Designing a minibinder against a DUF2513 domain-containing protein

The target is a DUF2513 domain-containing protein from Macrococcus caseolyticus.

Target sequence: MQLKPDCVRQLLLAIEEQLNFNELKTVTDLKLDDSFALDDYLYSTKKLNEAGFINAKKLHGDGEIFDYYIVDMTFEGHEYLETIRSPKAWNFAKEKAADLGSFSLKTLGTIAQGYIETYIKGLF

Starting binder sequence: MLTREERLARSLRRFFRRNRRFIRREMGLRLSDEDIEALARLVAADMARSGEEEDEVIDIYLSGIAKVKGIKPTVDDLDASARIIRRYLASQ

All structures and binding outcomes here are computed predictions, not experimental measurements.

Trial 1. Asp59→Tyr/Ser63→Gln changes the binder's helix 3, where Asp59 rests against target Lys57, and Ser63 contacts target His60 and hydrogen-bonds to its backbone. The variant is predicted to bind far more weakly than the starting design, which remains the running best. No reliable bound arrangement emerges. The larger side chains may crowd the target's strand, though their effects cannot be separated.

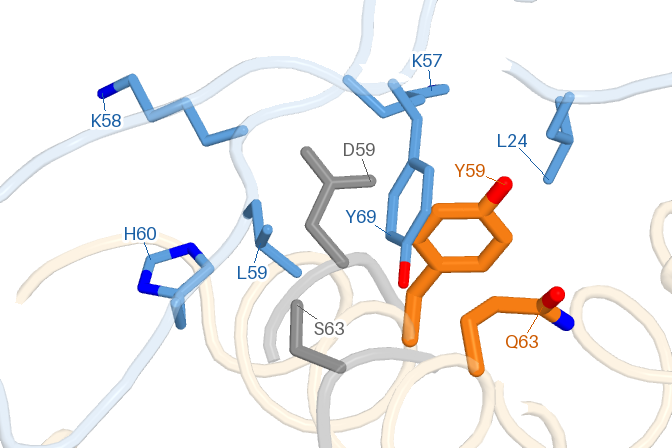
Asp59→Tyr/Ser63→Gln is overlaid on the earlier pose near target Lys57 and His60, with old side chains gray, new ones orange and target residues blue. Each close-up shows one of several predicted models, with close polar atoms joined by dashes; the text counts only contacts that most of the models share.

Trial 2. Val75→Asn alters a helix 4 residue that lies against target Asn22 and Leu24 and shares a backbone-to-backbone hydrogen bond with the former. Predicted binding is much weaker, and Val75 stays. The binder's placement becomes uncertain. A polar amide probably substitutes poorly for valine beside the target's nonpolar leucine.

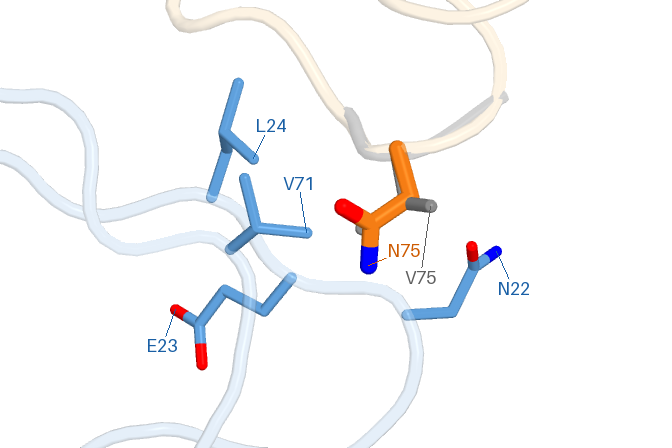
Val75→Asn is shown with target Asn22, Glu23, Leu24 and Val71.

Trial 3. Glu56→His replaces a helix 3 carboxylate that forms a salt bridge with target Lys58 and a hydrogen bond with target His60. This design is predicted to bind far more weakly and is dropped. Its contacts cannot be trusted, but histidine, shorter and without negative charge, is unlikely to serve both partners.

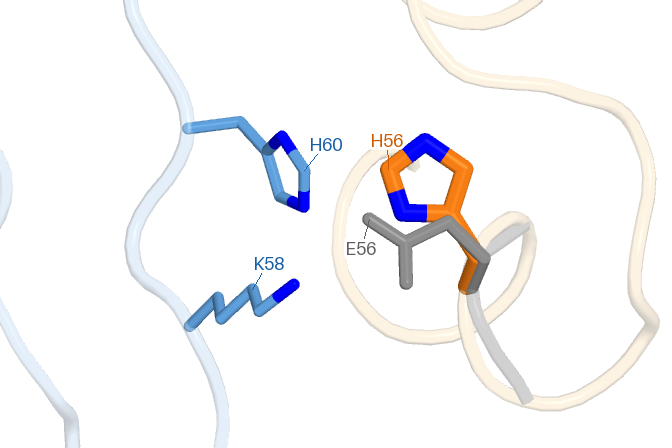
Glu56→His is overlaid on the earlier pose beside target Lys58 and His60.

Trial 4. Leu42→Ala shortens a helix 2 side chain that only grazes target Asp62. The prediction is much weaker binding, so the running best is unchanged. No dependable complex results, and so faint a contact does not explain the loss. Leucine might help hold the binder's own helices in place.

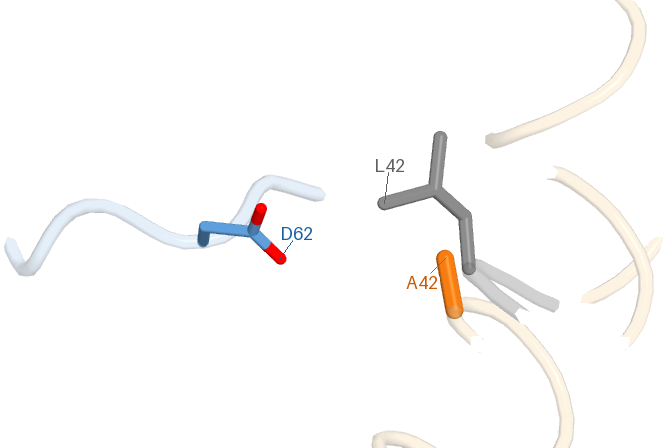
Leu42→Ala is overlaid on the earlier pose beside target Asp62.

Trial 5. Ala66→Ile enlarges a helix 3 residue in marginal contact with target Tyr69. The variant is predicted to bind far more weakly, and alanine is retained. The binder has no well-defined position on the target. Possibly this spot lacks room for a bulky, branched side chain.

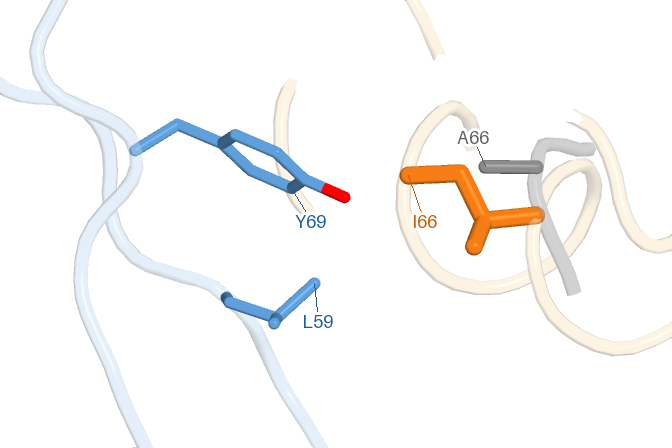
Ala66→Ile is shown with target Leu59 and Tyr69.

Trial 6. Asp46→Asn exchanges an acid for an amide in helix 2, at the edge of contact with target His60 and Gly61. The design is predicted to bind more tightly and becomes the running best. Asn46 touches the same residues just as lightly, so contacts do not explain the gain. Removing a negative charge may ease repulsion from nearby target Asp62 and Glu64.

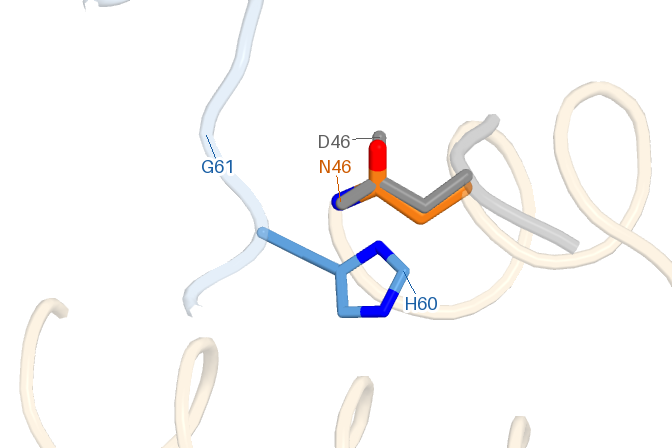
Asp46→Asn is shown with target His60 and Gly61.

Trial 7. Leu42→Phe/Ala45→Lys also modifies helix 2, where Leu42 brushes target Asp62 and Ala45 has no lasting target contact. Predicted binding is tighter, and both replacements join Asn46 in the running best. Phe42 lies against target His60 and Gly61, while Lys45 meets target Asp62 and forms a salt bridge. Both the broad ring and the complementary charge plausibly help, but neither is tested alone.

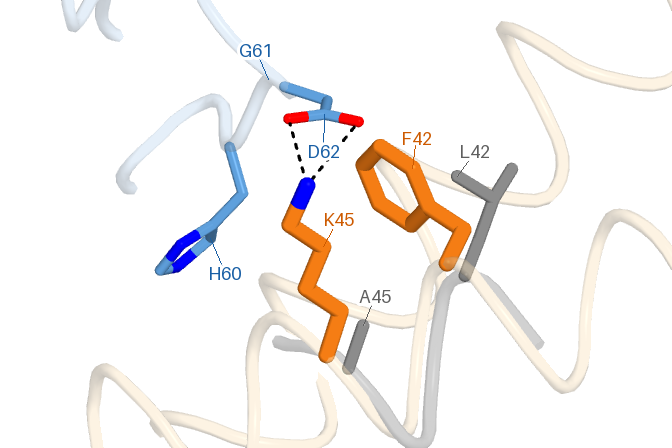
Leu42→Phe/Ala45→Lys is shown with target His60, Gly61 and Asp62.

Trial 8. Ile60→Val removes one carbon from a helix 3 side chain that leans on target His60. The variant is predicted to bind more weakly than the running best and is set aside. Valine still reaches the histidine, but probably fills the space beside it less completely.

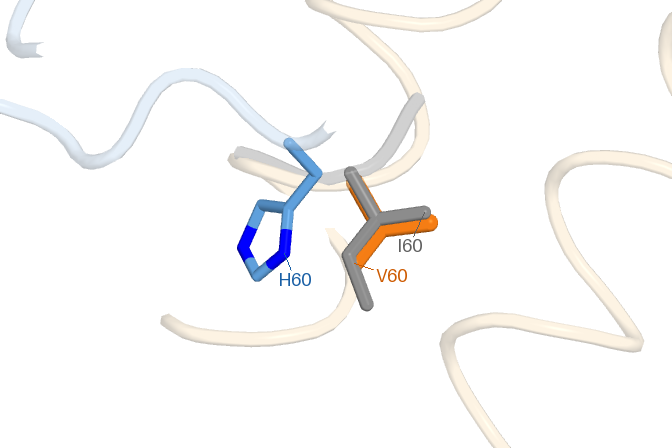
Ile60→Val is shown with target His60.

Trial 9. Ile60→Pro puts a cyclic residue at that same contact with target His60. Binding is predicted to be far weaker, so isoleucine remains. No trustworthy bound structure is obtained. Proline lacks the backbone hydrogen that helical hydrogen bonding needs, and it likely distorts helix 3.

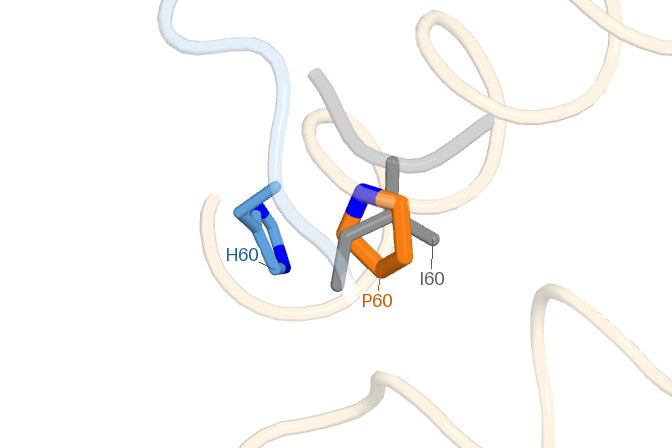
Ile60→Pro is shown with target His60.

Trial 10. Pro73→Gly changes the binder loop before helix 4, where proline nestles against target Leu24 and Tyr69. The design is predicted to bind more weakly and is not kept. Glycine only skims target Glu23 and Leu24, and the binder shifts. Binder Glu56 loses its bonds to target Lys58 and His60, and binder Phe42 leaves that histidine. In exchange, binder Asn46 hydrogen-bonds to the backbone of target Asp62, while target Lys57 gains a salt bridge with binder Asp59 and contact with binder Leu62. Proline's rigid ring seems to help position the whole interface.

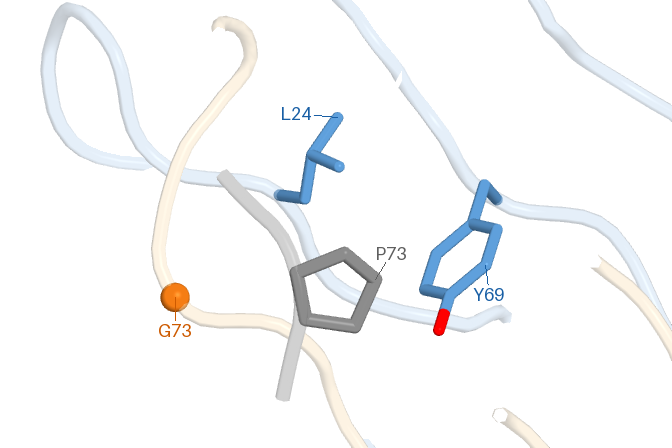
Pro73→Gly is shown with target Leu24 and Tyr69.

Trial 11. Asp76→Thr replaces a helix 4 residue that hydrogen-bonds to target Asn22. Predicted binding is essentially unchanged, and the running best keeps aspartate. Threonine makes only glancing contact with the asparagine, which suggests that the hydrogen bond contributes little.

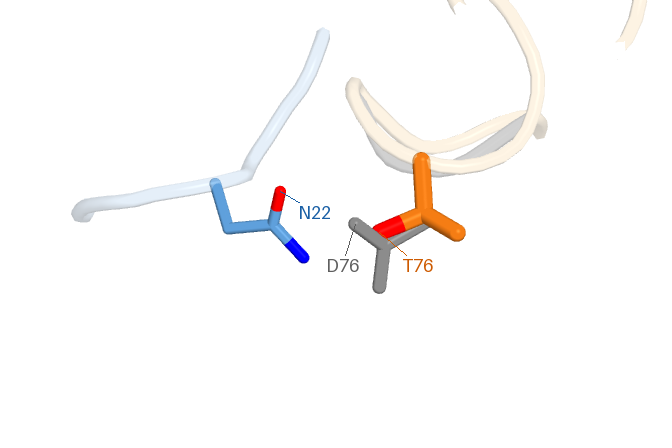
Asp76→Thr is shown with target Asn22.

Trial 12. Ser50→His introduces a ring in helix 2, where serine scarcely reaches target His60. This variant is predicted to bind more tightly and takes over as the running best. His50 sits against target His60 and Ile65 and hydrogen-bonds to the backbone of target Gly63. Histidine appears to suit this site by filling space while offering a polar group to the target's loop.

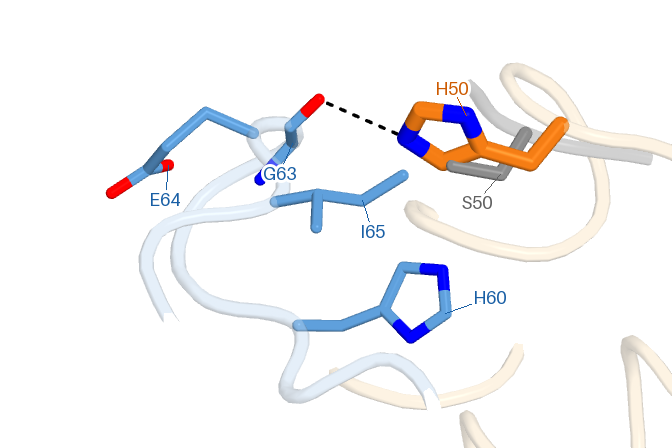
Ser50→His is shown with target His60, Gly63, Glu64 and Ile65.

Trial 13. Arg49→Asp reverses the charge of a helix 2 residue that lies along target Gly63 and hydrogen-bonds to its backbone. Much weaker binding is predicted, and arginine stays. Aspartate makes no persistent target contact, and binder Asn46 loses the close contact it has by now with target His60. The short acid probably cannot reach the loop and may be repelled by target Asp62 and Glu64.

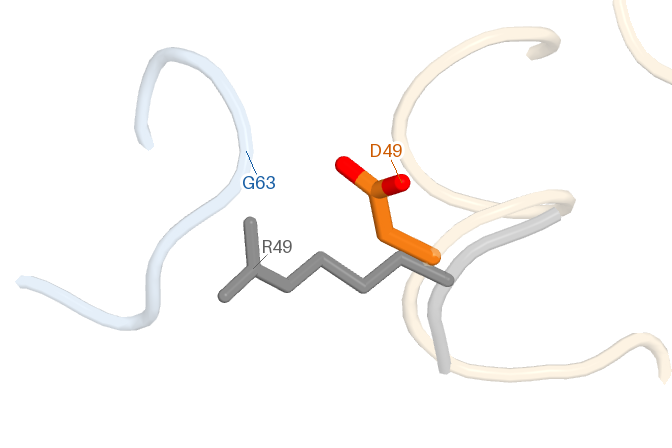
Arg49→Asp is shown with target Gly63.

Trial 14. Asp59→Phe changes a helix 3 residue that, in the running best, contacts target Lys57 and hydrogen-bonds to the backbone of target Lys58. The variant is predicted to bind far more weakly and is discarded. Its position on the target is unresolved. A small acid likely suits these lysines better than a large aromatic ring, a reading that also fits the tyrosine in trial 1.

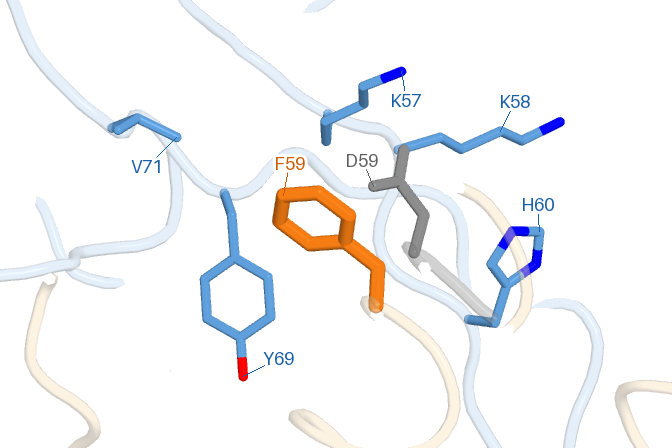
Asp59→Phe is shown with target Lys57, Lys58, His60, Tyr69 and Val71.

Trial 15. Ile60→Leu/Leu62→Met exchanges two nonpolar helix 3 residues, which rest on target His60 and Tyr69 respectively. The pair is predicted to bind much more weakly, and neither replacement is kept. Leu60 still meets the histidine, but Met62 leaves the tyrosine and just brushes target Leu24. Binder Lys45 loses target Asp62, and binder Asn46 loses target His60. New salt bridges, from binder Lys67 and Lys72 to target Asp62 and Asp29 respectively, do not compensate. Side-chain shape seems to matter, though either replacement could be responsible.

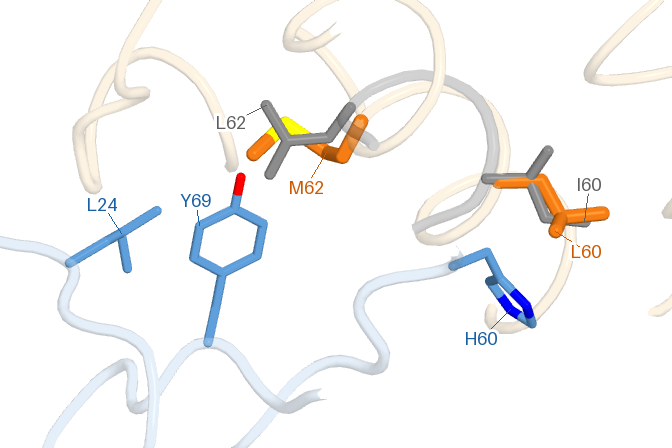
Ile60→Leu/Leu62→Met is shown with target Leu24, His60 and Tyr69.

Trial 16. Glu56→Tyr returns to the helix 3 glutamate that links target Lys58 and His60. Predicted binding is far weaker, leaving the running best as it is. Tyrosine finds no steady partner, binder Asn46 and His50 no longer press against target His60, and binder Lys45 loses its packing with target Asp62. Binder Asp76 does gain a backbone hydrogen bond to target Asn22. As with histidine in trial 3, the missing carboxylate is the likely cause.

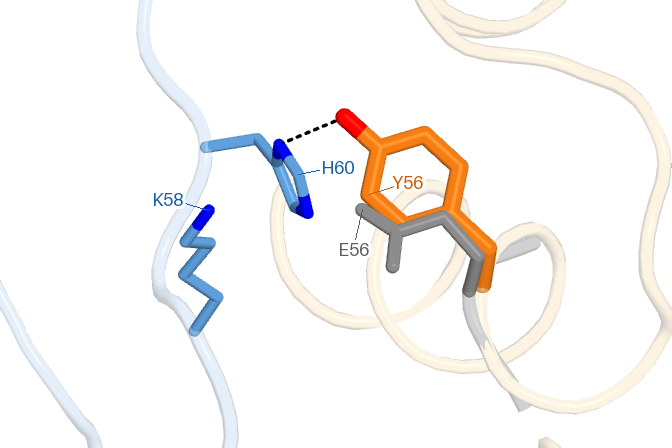
Glu56→Tyr is shown with target Lys58 and His60.

Trial 17. Pro73→Met places a long, flexible side chain at the loop position touching target Leu24 and Tyr69. The design is predicted to bind far more weakly, so proline is retained. Methionine keeps the tyrosine contact but loses the leucine. Together with the glycine result, this suggests a need for proline's compact shape and constrained backbone.

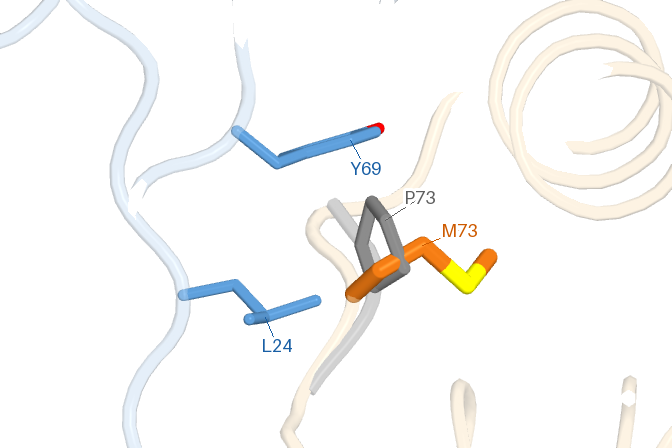
Pro73→Met is shown with target Leu24 and Tyr69.

Trial 18. His50→Leu/Glu56→Leu makes two positions nonpolar. Binder His50 contacts target His60, Ile65 and the Gly63 backbone, while binder Glu56 bonds to target Lys58 and His60. The variant is predicted to bind much more weakly and is dropped. Both leucines only graze target His60, and Leu50 also skims target Gly63. Binder Lys45 and Asn46 lose packing contacts, and binder Asp59 loses its hydrogen bond, although the backbone of binder Asp76 gains one to target Asn22. Leucine's inability to form polar side-chain bonds probably matters, but each replacement's share is unknown.

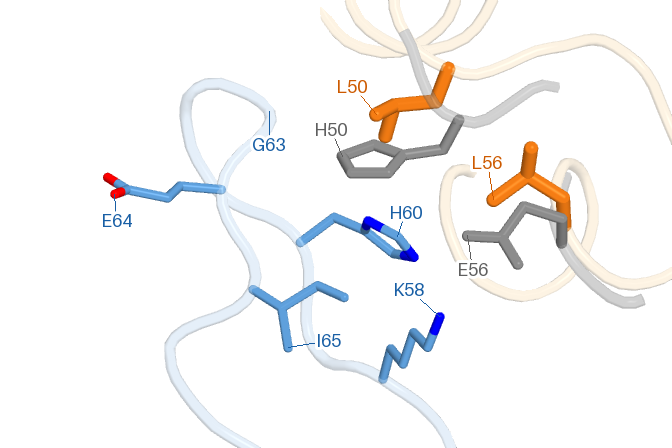
His50→Leu/Glu56→Leu is shown with target Lys58, His60, Gly63 and Ile65.

The overall best design comes from trial 12 and carries Leu42→Phe/Ala45→Lys/Asp46→Asn/Ser50→His. It is predicted to bind far more tightly than the starting design, and its interface is modelled with confidence.

Final binder sequence: MLTREERLARSLRRFFRRNRRFIRREMGLRLSDEDIEALARFVAKNMARHGEEEDEVIDIYLSGIAKVKGIKPTVDDLDASARIIRRYLASQ

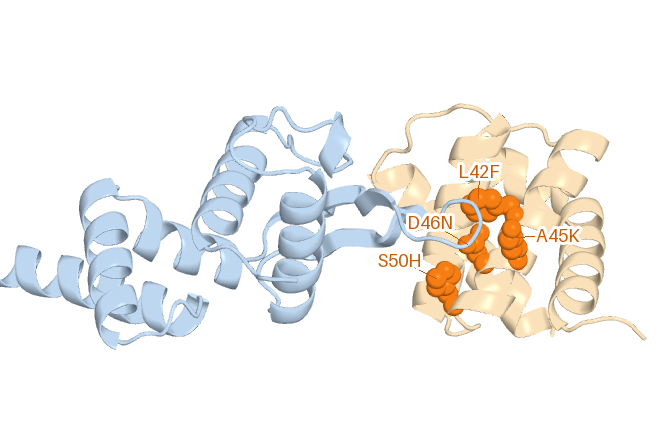
The final complex is shown with the target pale blue, the binder pale orange and the side chains that differ from the start as orange spheres.

Around target His60 and the acidic loop that follows it, the predictions favor a helix 2 bearing rings, positive charges and neutral hydrogen-bonding groups. Binder Phe42 and Lys45, supported only as a pair, meet target His60 and Asp62 respectively. Binder Asn46, Arg49 and His50 all hydrogen-bond to the loop's backbone in the final model. Acids at binder positions 46 and 49 are disfavored.

Along the target's strands, the predictions favor acidic binder Glu56 and Asp59 facing target Lys58 and Lys57, with binder Ser63 bonding to the backbone. Closely fitting nonpolar residues complete the interface: binder Ile60 on target His60, binder Leu62 and Pro73 on target Tyr69, binder Val75 on target Leu24, and the untested binder Leu78 on target Lys57 and Val71. Binder position 76 tolerates threonine. For tight predicted binding, the binder should avoid losing the carboxylate at 56, adding bulk at 59 or 66, trimming 42 or 60, putting proline at 60, making 75 polar, or giving up Pro73.